Mutating an antibody Fv against ribosomal protein L29

The starting design is an antibody Fv that sits across both ends of its target, 50S ribosomal protein L29, and against the neighbouring helices.

Target sequence: MQIKTNELIEILKNSRTHSLERIKALEINLFKYKQLNTKPPQQLTERIAKHKKKIKTIITLEDELKQSNQENWKF

Starting design: VH: QVQLVQSGAEVKKPGSSVKVSCKASGGSFIKYNMHWVRQAPGQGLEWMGIINPKLDLTYYNQRFKGRVTITADESTSTAYMELSSLRSEDTAVYYCARLVGEGTKSSLMSVWGQGTLVTVSS VL: DIVMTQTPLSLSVTPGQPASISCRSSQSVVDDDGNTILHWYLQKPGQSPQLLIYEVSNRFSGVPDRFSGSGSGTDFTLKISRVEAEDVGVYYCMQQVYPPHTFGQGTKLEIK

Here is the predicted structure of the unmutated complex.
Amino acid sequence: MQIKTNELIEILKNSRTHSLERIKALEINLFKYKQLNTKPPQQLTERIAKHKKKIKTIITLEDELKQSNQENWKF
Amino acid sequence: QVQLVQSGAEVKKPGSSVKVSCKASGGSFIKYNMHWVRQAPGQGLEWMGIINPKLDLTYYNQRFKGRVTITADESTSTAYMELSSLRSEDTAVYYCARLVGEGTKSSLMSVWGQGTLVTVSS
Amino acid sequence: DIVMTQTPLSLSVTPGQPASISCRSSQSVVDDDGNTILHWYLQKPGQSPQLLIYEVSNRFSGVPDRFSGSGSGTDFTLKISRVEAEDVGVYYCMQQVYPPHTFGQGTKLEIK
């Protein structure tokens, strides 16, 4: 499957924005555990780390696509 | 060998949502895209969308955009398709599939789940 | 959307006789690498679809050599040189070059 490069850039922007919103919500929950002086669930910290890694990967791909002359990208 | 095992049949009321699971075994879950395809009774095949599990990146058939959400969980090798605001027209068998890959470089694998019947009735 | 049109929609064939199914796309199904991403599936009664032919003419692993695919441009053909009872089902062509991926309407094959 191939899709237009500018369409993929828009999809990547939306995915990155969603992950940033998820991190913000999860960090509010993390802060509540800090206020109670309790250890946060490992699943909470793993989810934050996963979103951060995803955002980094997306930013790298967005930059490569913006510099590319390719009209289509293989999904 | 790759196998795709889907969740069981469901009966739903109009306006509700359904979430179908698709567990992959054998082979690499992260390496290959997962497609969702449906088939209304006595009708043909309709492509719903795709997920790239490595990037957690989705592309939907615009017919379903806004009602369909496709997700993947690498830790359980399971893909999910959720269809919201169900109508009677959404009564169908829902398949997950790993279709043939890209051009001359493609994996020659083509694997379909057994299908999940979703019935939407009043 | 790329429209895939199959003809005929139904076939009734005497065992041992040939069968031919046509598939036409509303636009090119050739990708940027020059590959034609046109596939054929068979759905046997009560089963999930199975791949028969990929990229116009390549038989998938385990598919008998009585099945062959051909075509170019927007016109494609699936042929069965000698129909057997196990060939009963619905045949679909599919393009996988541009989203949404689209299937033909299906051709139901029955034995006379």

Binder residues are marked heavy or light, and all others belong to the target. Numbering is sequential along each chain. Every structure and outcome here is a computed view of the interface, not a laboratory measurement.

At the target's N-terminus, Met1 lies against heavy Trp47, Ile50 and Tyr59 and light Pro99 and His101, while Gln2 hydrogen-bonds to the light chain. At the other end, Lys74 pairs with light Asp31 and Asp33, and Phe75 rests on CDR-H2. Each round makes one mutation in the parent sequence, the best design so far.

1. Problem: Say whether light Tyr98Glu raises predicted binding. Solution: It doesn't; it lowers it sharply. This CDR-L3 tyrosine lies against Gln2 and hydrogen-bonds to it, whereas the variant cannot be placed reliably. One possible cause is the added negative charge on a light chain that already presents a cluster of aspartates.

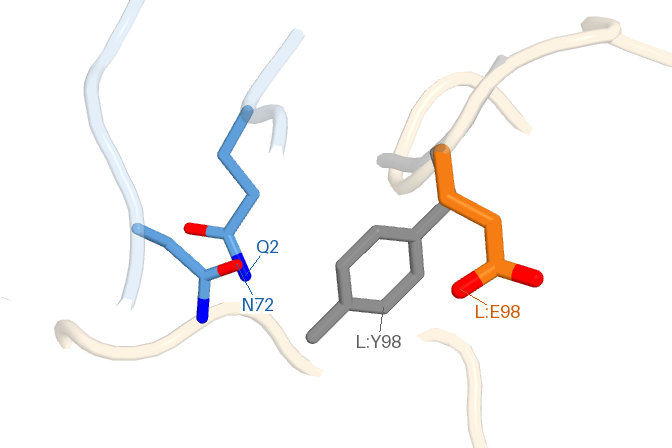
Light Tyr98Glu is overlaid on the parent's pose, with the old side chain gray, the new one orange, and target Gln2 and Asn72 blue. In every panel, a dashed line is a polar contact in that particular model; some don't hold up in repeat predictions, and the text doesn't count them.

2. Problem: Describe how the heavy Asp56Gly variant binds compared with the parent sequence. Solution: It is predicted to bind more weakly. The CDR-H2 aspartate meets Lys54 through a salt bridge, packing and a backbone hydrogen bond. The variant has no dependable pose, but glycine removes the charge and may loosen the loop.

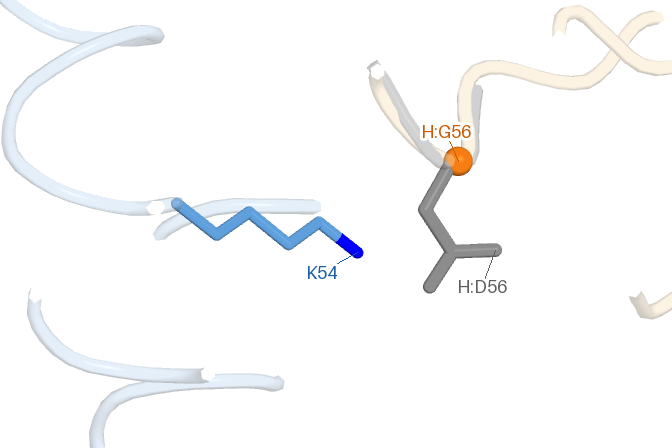
Heavy Asp56Gly is overlaid on the parent's pose beside target Lys54.

3. Problem: Which direction does the computed affinity move with light Val97Gln? Solution: Nowhere; it stays about level. This CDR-L3 position keeps its backbone bond and packing with Gln2, and glutamine adds a hydrogen bond. However, light Tyr98 lets go of Gln2 and heavy Ile50 leaves Met1, so gains and losses may cancel.

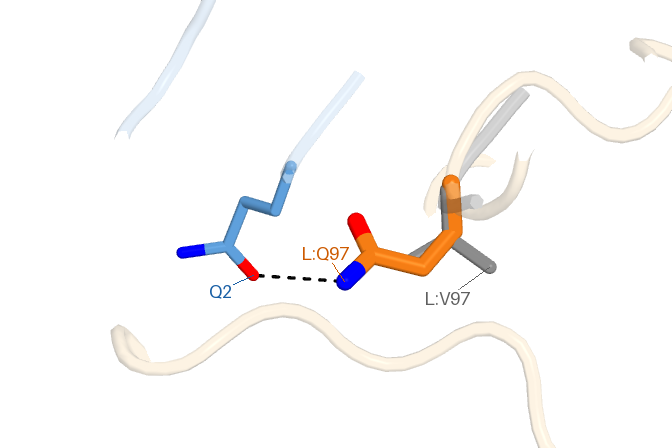
Light Val97Gln is shown with target Gln2.

4. Problem: Assuming the light Pro99Val variant were built, would it beat the parent sequence? Solution: Probably not; it is predicted to fall short. Proline nestles against Met1 and Ile3, and valine yields no trustworthy arrangement. Proline's ring restricts the backbone, which may hold CDR-L3 in a useful shape.

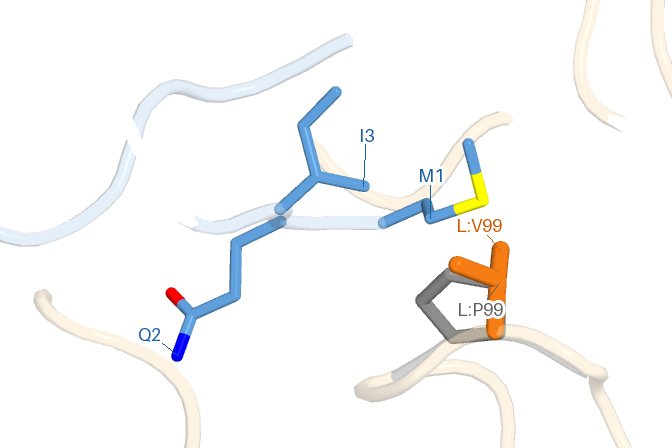
Light Pro99Val is overlaid on the parent's pose near target Met1, Gln2 and Ile3.

5. Problem: Would you keep the light His101Ser variant or drop it? Solution: Keep it; predicted binding improves greatly, and it becomes the parent sequence. The CDR-L3 histidine presses on Met1, which serine only grazes. Elsewhere, heavy Asn33 gains packing with Phe75, heavy Leu55 reaches Trp73, and heavy Leu57 trades Leu12 for Leu8, while light Val97 loses packing with Gln2. The smaller side chain plausibly relieves crowding and lets the target settle differently against the heavy chain.

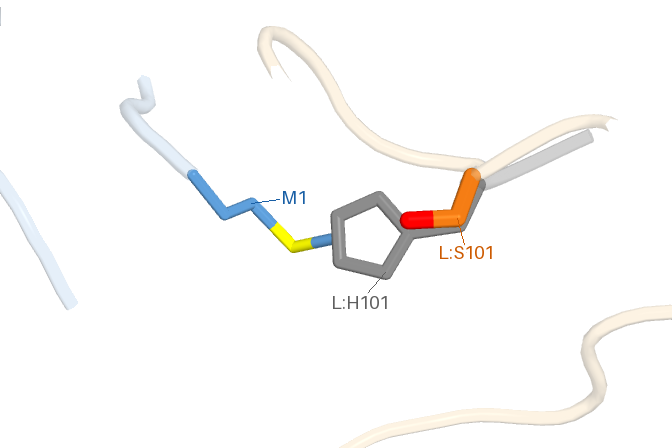
Light His101Ser is shown with target Met1.

6. Problem: Is heavy Leu57Ala likely to make the binder stickier? Solution: Yes, it is predicted to be stickier, and the mutation joins light His101Ser in the parent sequence. This CDR-H2 leucine contacts Leu8, Ile11, Trp73 and Phe75, whereas alanine just brushes Ile11, Ser15 and Phe75. The backbones of heavy Leu55 and Asp56 now hydrogen-bond to Ser15, suggesting that less bulk lets the loop approach the helix. That apparently outweighs losing the Lys54 salt bridge and some packing with Trp73 and Phe75.

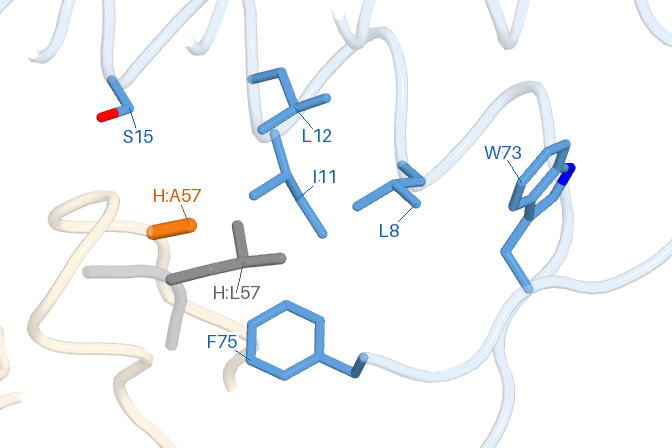
Heavy Leu57Ala is shown among target Leu8, Ile11, Leu12, Ser15, Trp73 and Phe75.

7. Problem: Say whether heavy Ala57Phe raises predicted binding. Solution: It doesn't; it lowers it greatly. Where alanine makes only glancing contact, the ring lies against Ile3, Leu8, Ile11 and Phe75, and the Lys54 salt bridge returns. Yet heavy Asp56 loses its bond to Ser15, heavy Asn33 its bond to Phe75, and heavy Leu55 its contact with Leu61. Bulk here probably wedges the neighbours away from their partners.

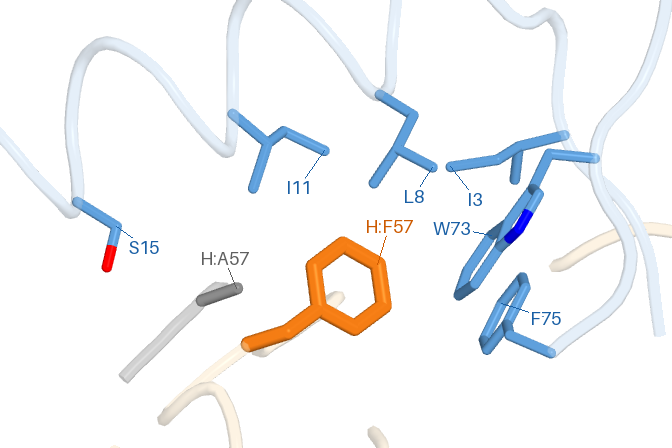
Heavy Ala57Phe is shown among target Ile3, Leu8, Ile11, Ser15, Trp73 and Phe75.

8. Problem: Describe how the light Pro99Leu variant binds compared with the parent sequence. Solution: Its modelled binding is weaker. Leucine retains Met1 and Ile3, reaches Phe75 and adds a backbone bond to Gln2. Around it, Met1 exchanges heavy Trp47 for heavy His35, and heavy Tyr59 loses Glu7. With valine also falling short, proline's shape seems to matter more than extra hydrophobic surface.

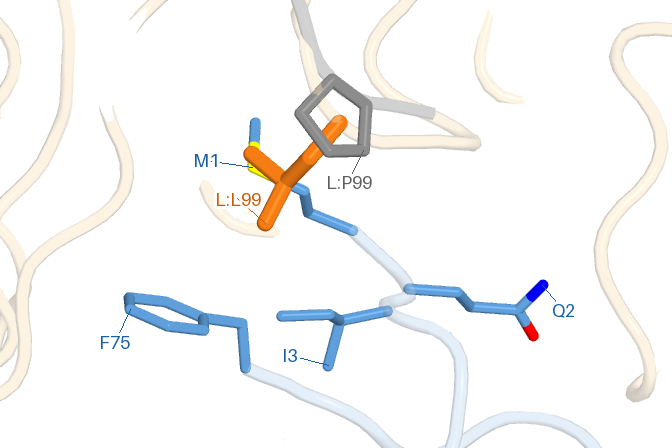
Light Pro99Leu is shown with target Met1, Gln2, Ile3 and Phe75.

9. Problem: Which direction does the computed affinity move with heavy Leu55Pro? Solution: Steeply downward. This CDR-H2 leucine leans on Leu61 while its backbone bonds to Ser15. No reliable pose emerges for proline, which lacks an amide hydrogen and may bend the loop away from both partners.

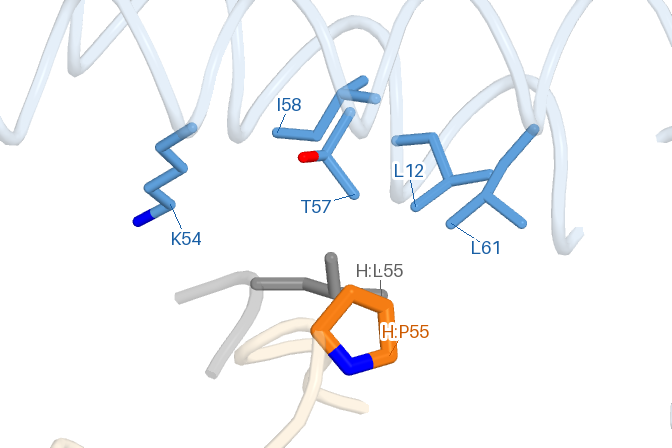
Heavy Leu55Pro is shown with target Leu12, Lys54, Thr57, Ile58 and Leu61.

10. Problem: Assuming the heavy Asn52Trp variant were built, would it beat the parent sequence? Solution: Probably not; weaker binding is expected. Either residue at this CDR-H2 position touches Phe75, but with tryptophan present, heavy Tyr59 no longer does. The large indole may crowd the space around the target's ring.

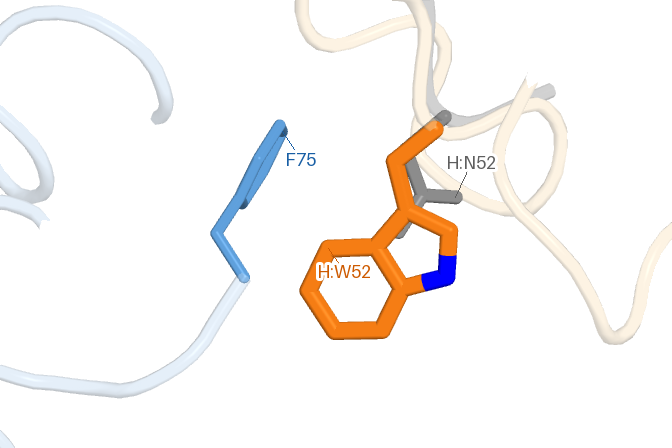
Heavy Asn52Trp is shown with target Phe75.

11. Problem: Would you keep the heavy Asn33Asp variant or drop it? Solution: Drop it; predicted binding suffers badly. The CDR-H1 asparagine hydrogen-bonds to the backbone of Phe75, which aspartate hardly contacts, and heavy Tyr59 loses packing with Glu7 and Phe75. Aspartate's side chain cannot donate a hydrogen bond, and its charge may repel the target's terminal carboxylate.

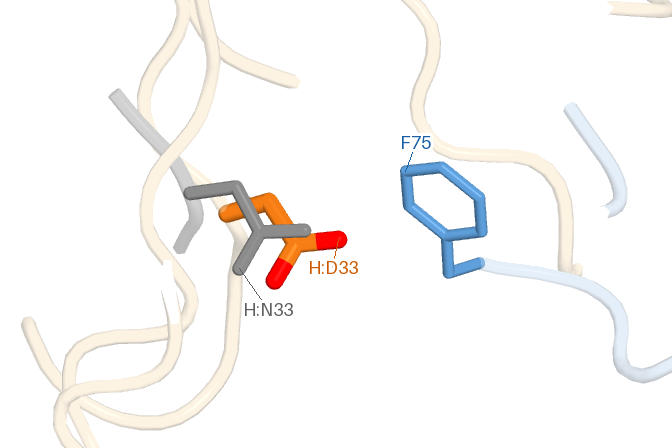
Heavy Asn33Asp is shown with target Phe75.

12. Problem: Is light Asp31Asn likely to make the binder stickier? Solution: No, predicted binding is essentially unchanged. This CDR-L1 position gives up its salt bridge to Lys74 and merely skims Gln2, so that bridge appears dispensable.

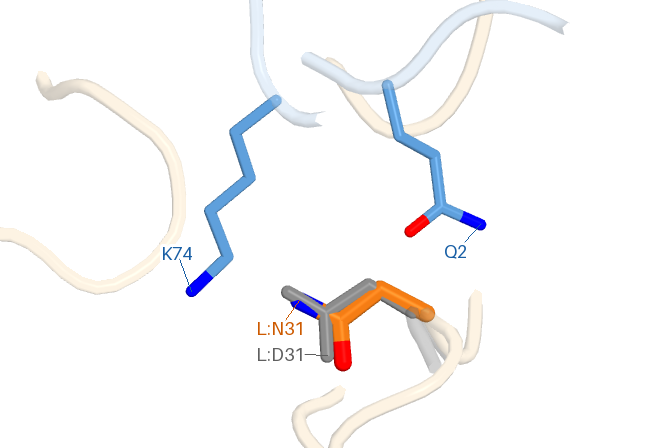
Light Asp31Asn is shown with target Gln2 and Lys74.

13. Problem: Say whether light Asp31Thr raises predicted binding. Solution: It doesn't; the prediction is about flat. Threonine rests against Gln2 instead of pairing with Lys74. Light Asp33 also loses its Lys74 bridge, and light Asp32 a bond to Gln2. These charge pairs may contribute little, as is common where water competes for them.

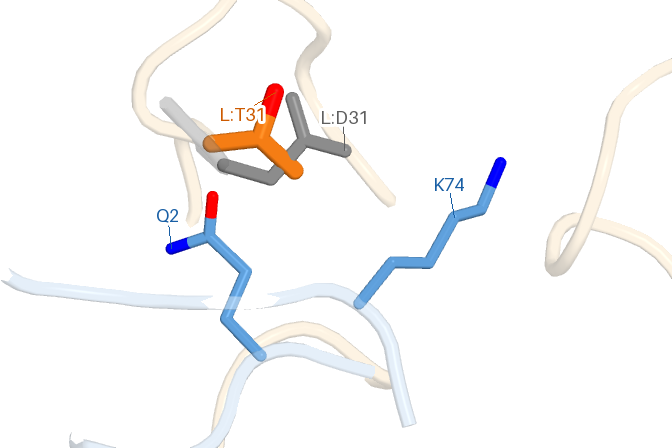
Light Asp31Thr is shown with target Gln2 and Lys74.

14. Problem: Describe how the heavy Ile51Tyr variant binds compared with the parent sequence. Solution: It is predicted to bind much as the parent does. This CDR-H2 isoleucine scarcely reaches Phe75, and tyrosine makes no consistent target contact. Heavy Leu55 gains Leu12 while light Gln96 loses a backbone bond to Met1, perhaps an even exchange.

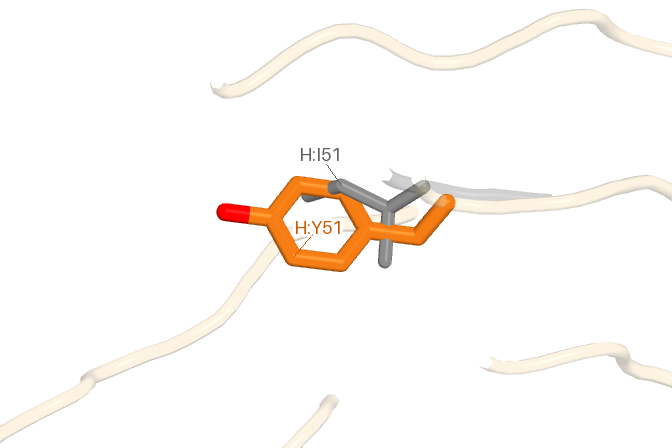
Heavy Ile51Tyr is shown with no target residue near enough to draw.

15. Problem: Which direction does the computed affinity move with heavy Ile51Leu? Solution: Nowhere; it roughly stays put. Leucine, like isoleucine, only grazes Phe75. Heavy Ile50 picks up Met1 and heavy Leu55 picks up Leu12, while heavy Tyr59 leaves Phe75. The mutated side chain probably lies too far from the target to matter much.

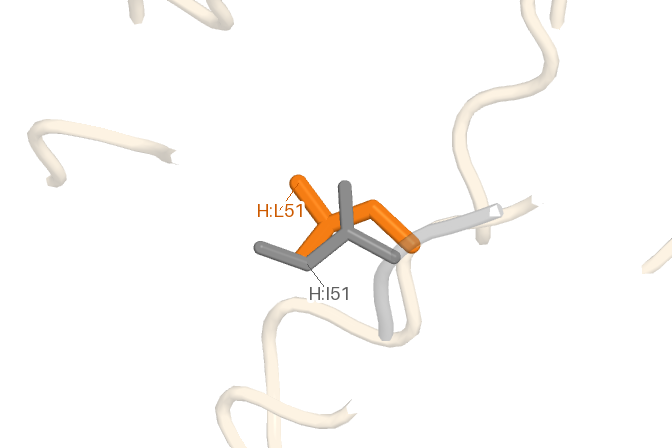
Heavy Ile51Leu is shown with no target residue in drawing range.

16. Problem: Assuming the heavy Tyr59Leu variant were built, would it beat the parent sequence? Solution: Probably not; they are predicted to be about even. The CDR-H2 tyrosine spans Ile3, Glu7, Ile11 and Phe75 and hydrogen-bonds to Glu7, while leucine keeps only Phe75. The contacts do not explain why this loss costs so little.

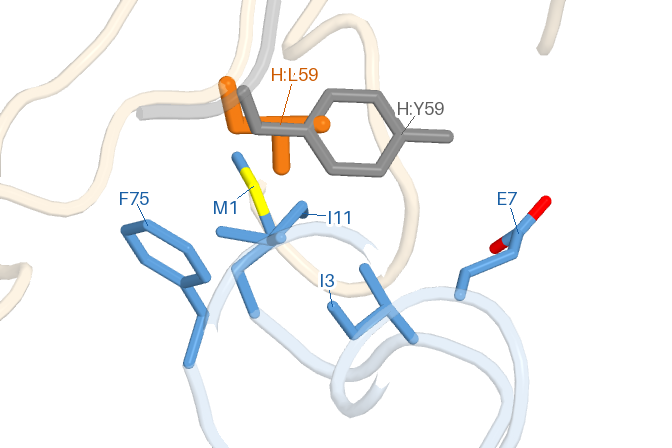
Heavy Tyr59Leu is shown with target Met1, Ile3, Glu7, Ile11 and Phe75.

17. Problem: Would you keep the light Tyr98Lys variant or drop it? Solution: Either way; predicted binding hardly shifts, so the parent sequence stands. Lysine surrenders the hydrogen bond and packing with Gln2, making only faint contact with it and Met1. The ring thus seems optional, pointing to charge as glutamate's trouble in round 1, although that round has a different parent.

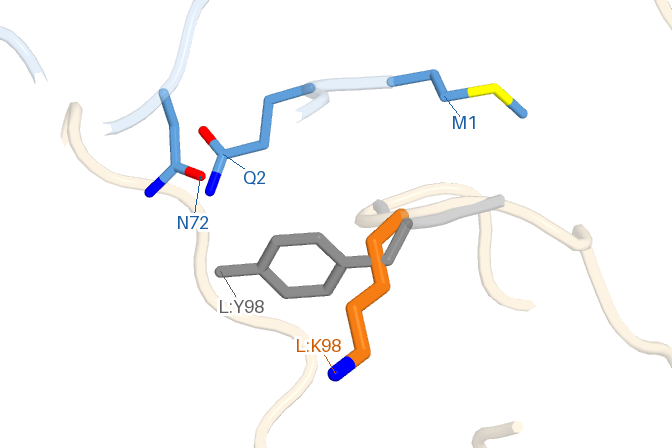
Light Tyr98Lys is shown with target Met1, Gln2 and Asn72.

The best design carries light His101Ser and heavy Leu57Ala. It is predicted to bind far better than the start, with moderate confidence in the modelled interface.

Final design: VH: QVQLVQSGAEVKKPGSSVKVSCKASGGSFIKYNMHWVRQAPGQGLEWMGIINPKLDATYYNQRFKGRVTITADESTSTAYMELSSLRSEDTAVYYCARLVGEGTKSSLMSVWGQGTLVTVSS VL: DIVMTQTPLSLSVTPGQPASISCRSSQSVVDDDGNTILHWYLQKPGQSPQLLIYEVSNRFSGVPDRFSGSGSGTDFTLKISRVEAEDVGVYYCMQQVYPPSTFGQGTKLEIK

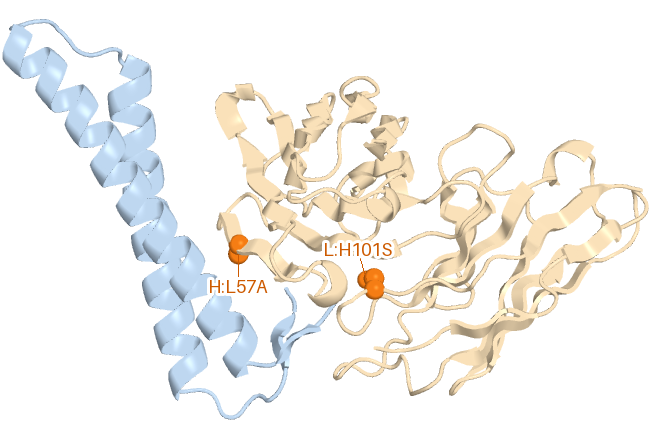
The final complex has the target in pale blue and the binder in pale orange, with light His101Ser and heavy Leu57Ala as orange spheres.

The predictions favor a binder that holds both ends of this target. CDR-L3 meets Met1 and Gln2 through backbone hydrogen bonds, with proline preferred at light 99. Phe75 is best served by a neutral hydrogen-bond donor at heavy 33 and a modest side chain at heavy 52. Along the helices, heavy Leu55 and Asp56 contact Leu61 and Lys54 and offer their backbones to Ser15. Small residues at light 101 and heavy 57 appear to make room for this fit.

Light 31 and 97 and heavy 51 and 59 tolerate the replacements tried, without predicted gain. The predictions argue against bulk at heavy 52 or 57, negative charge at heavy 33 or light 98, proline at heavy 55, glycine at heavy 56, and replacing light Pro99.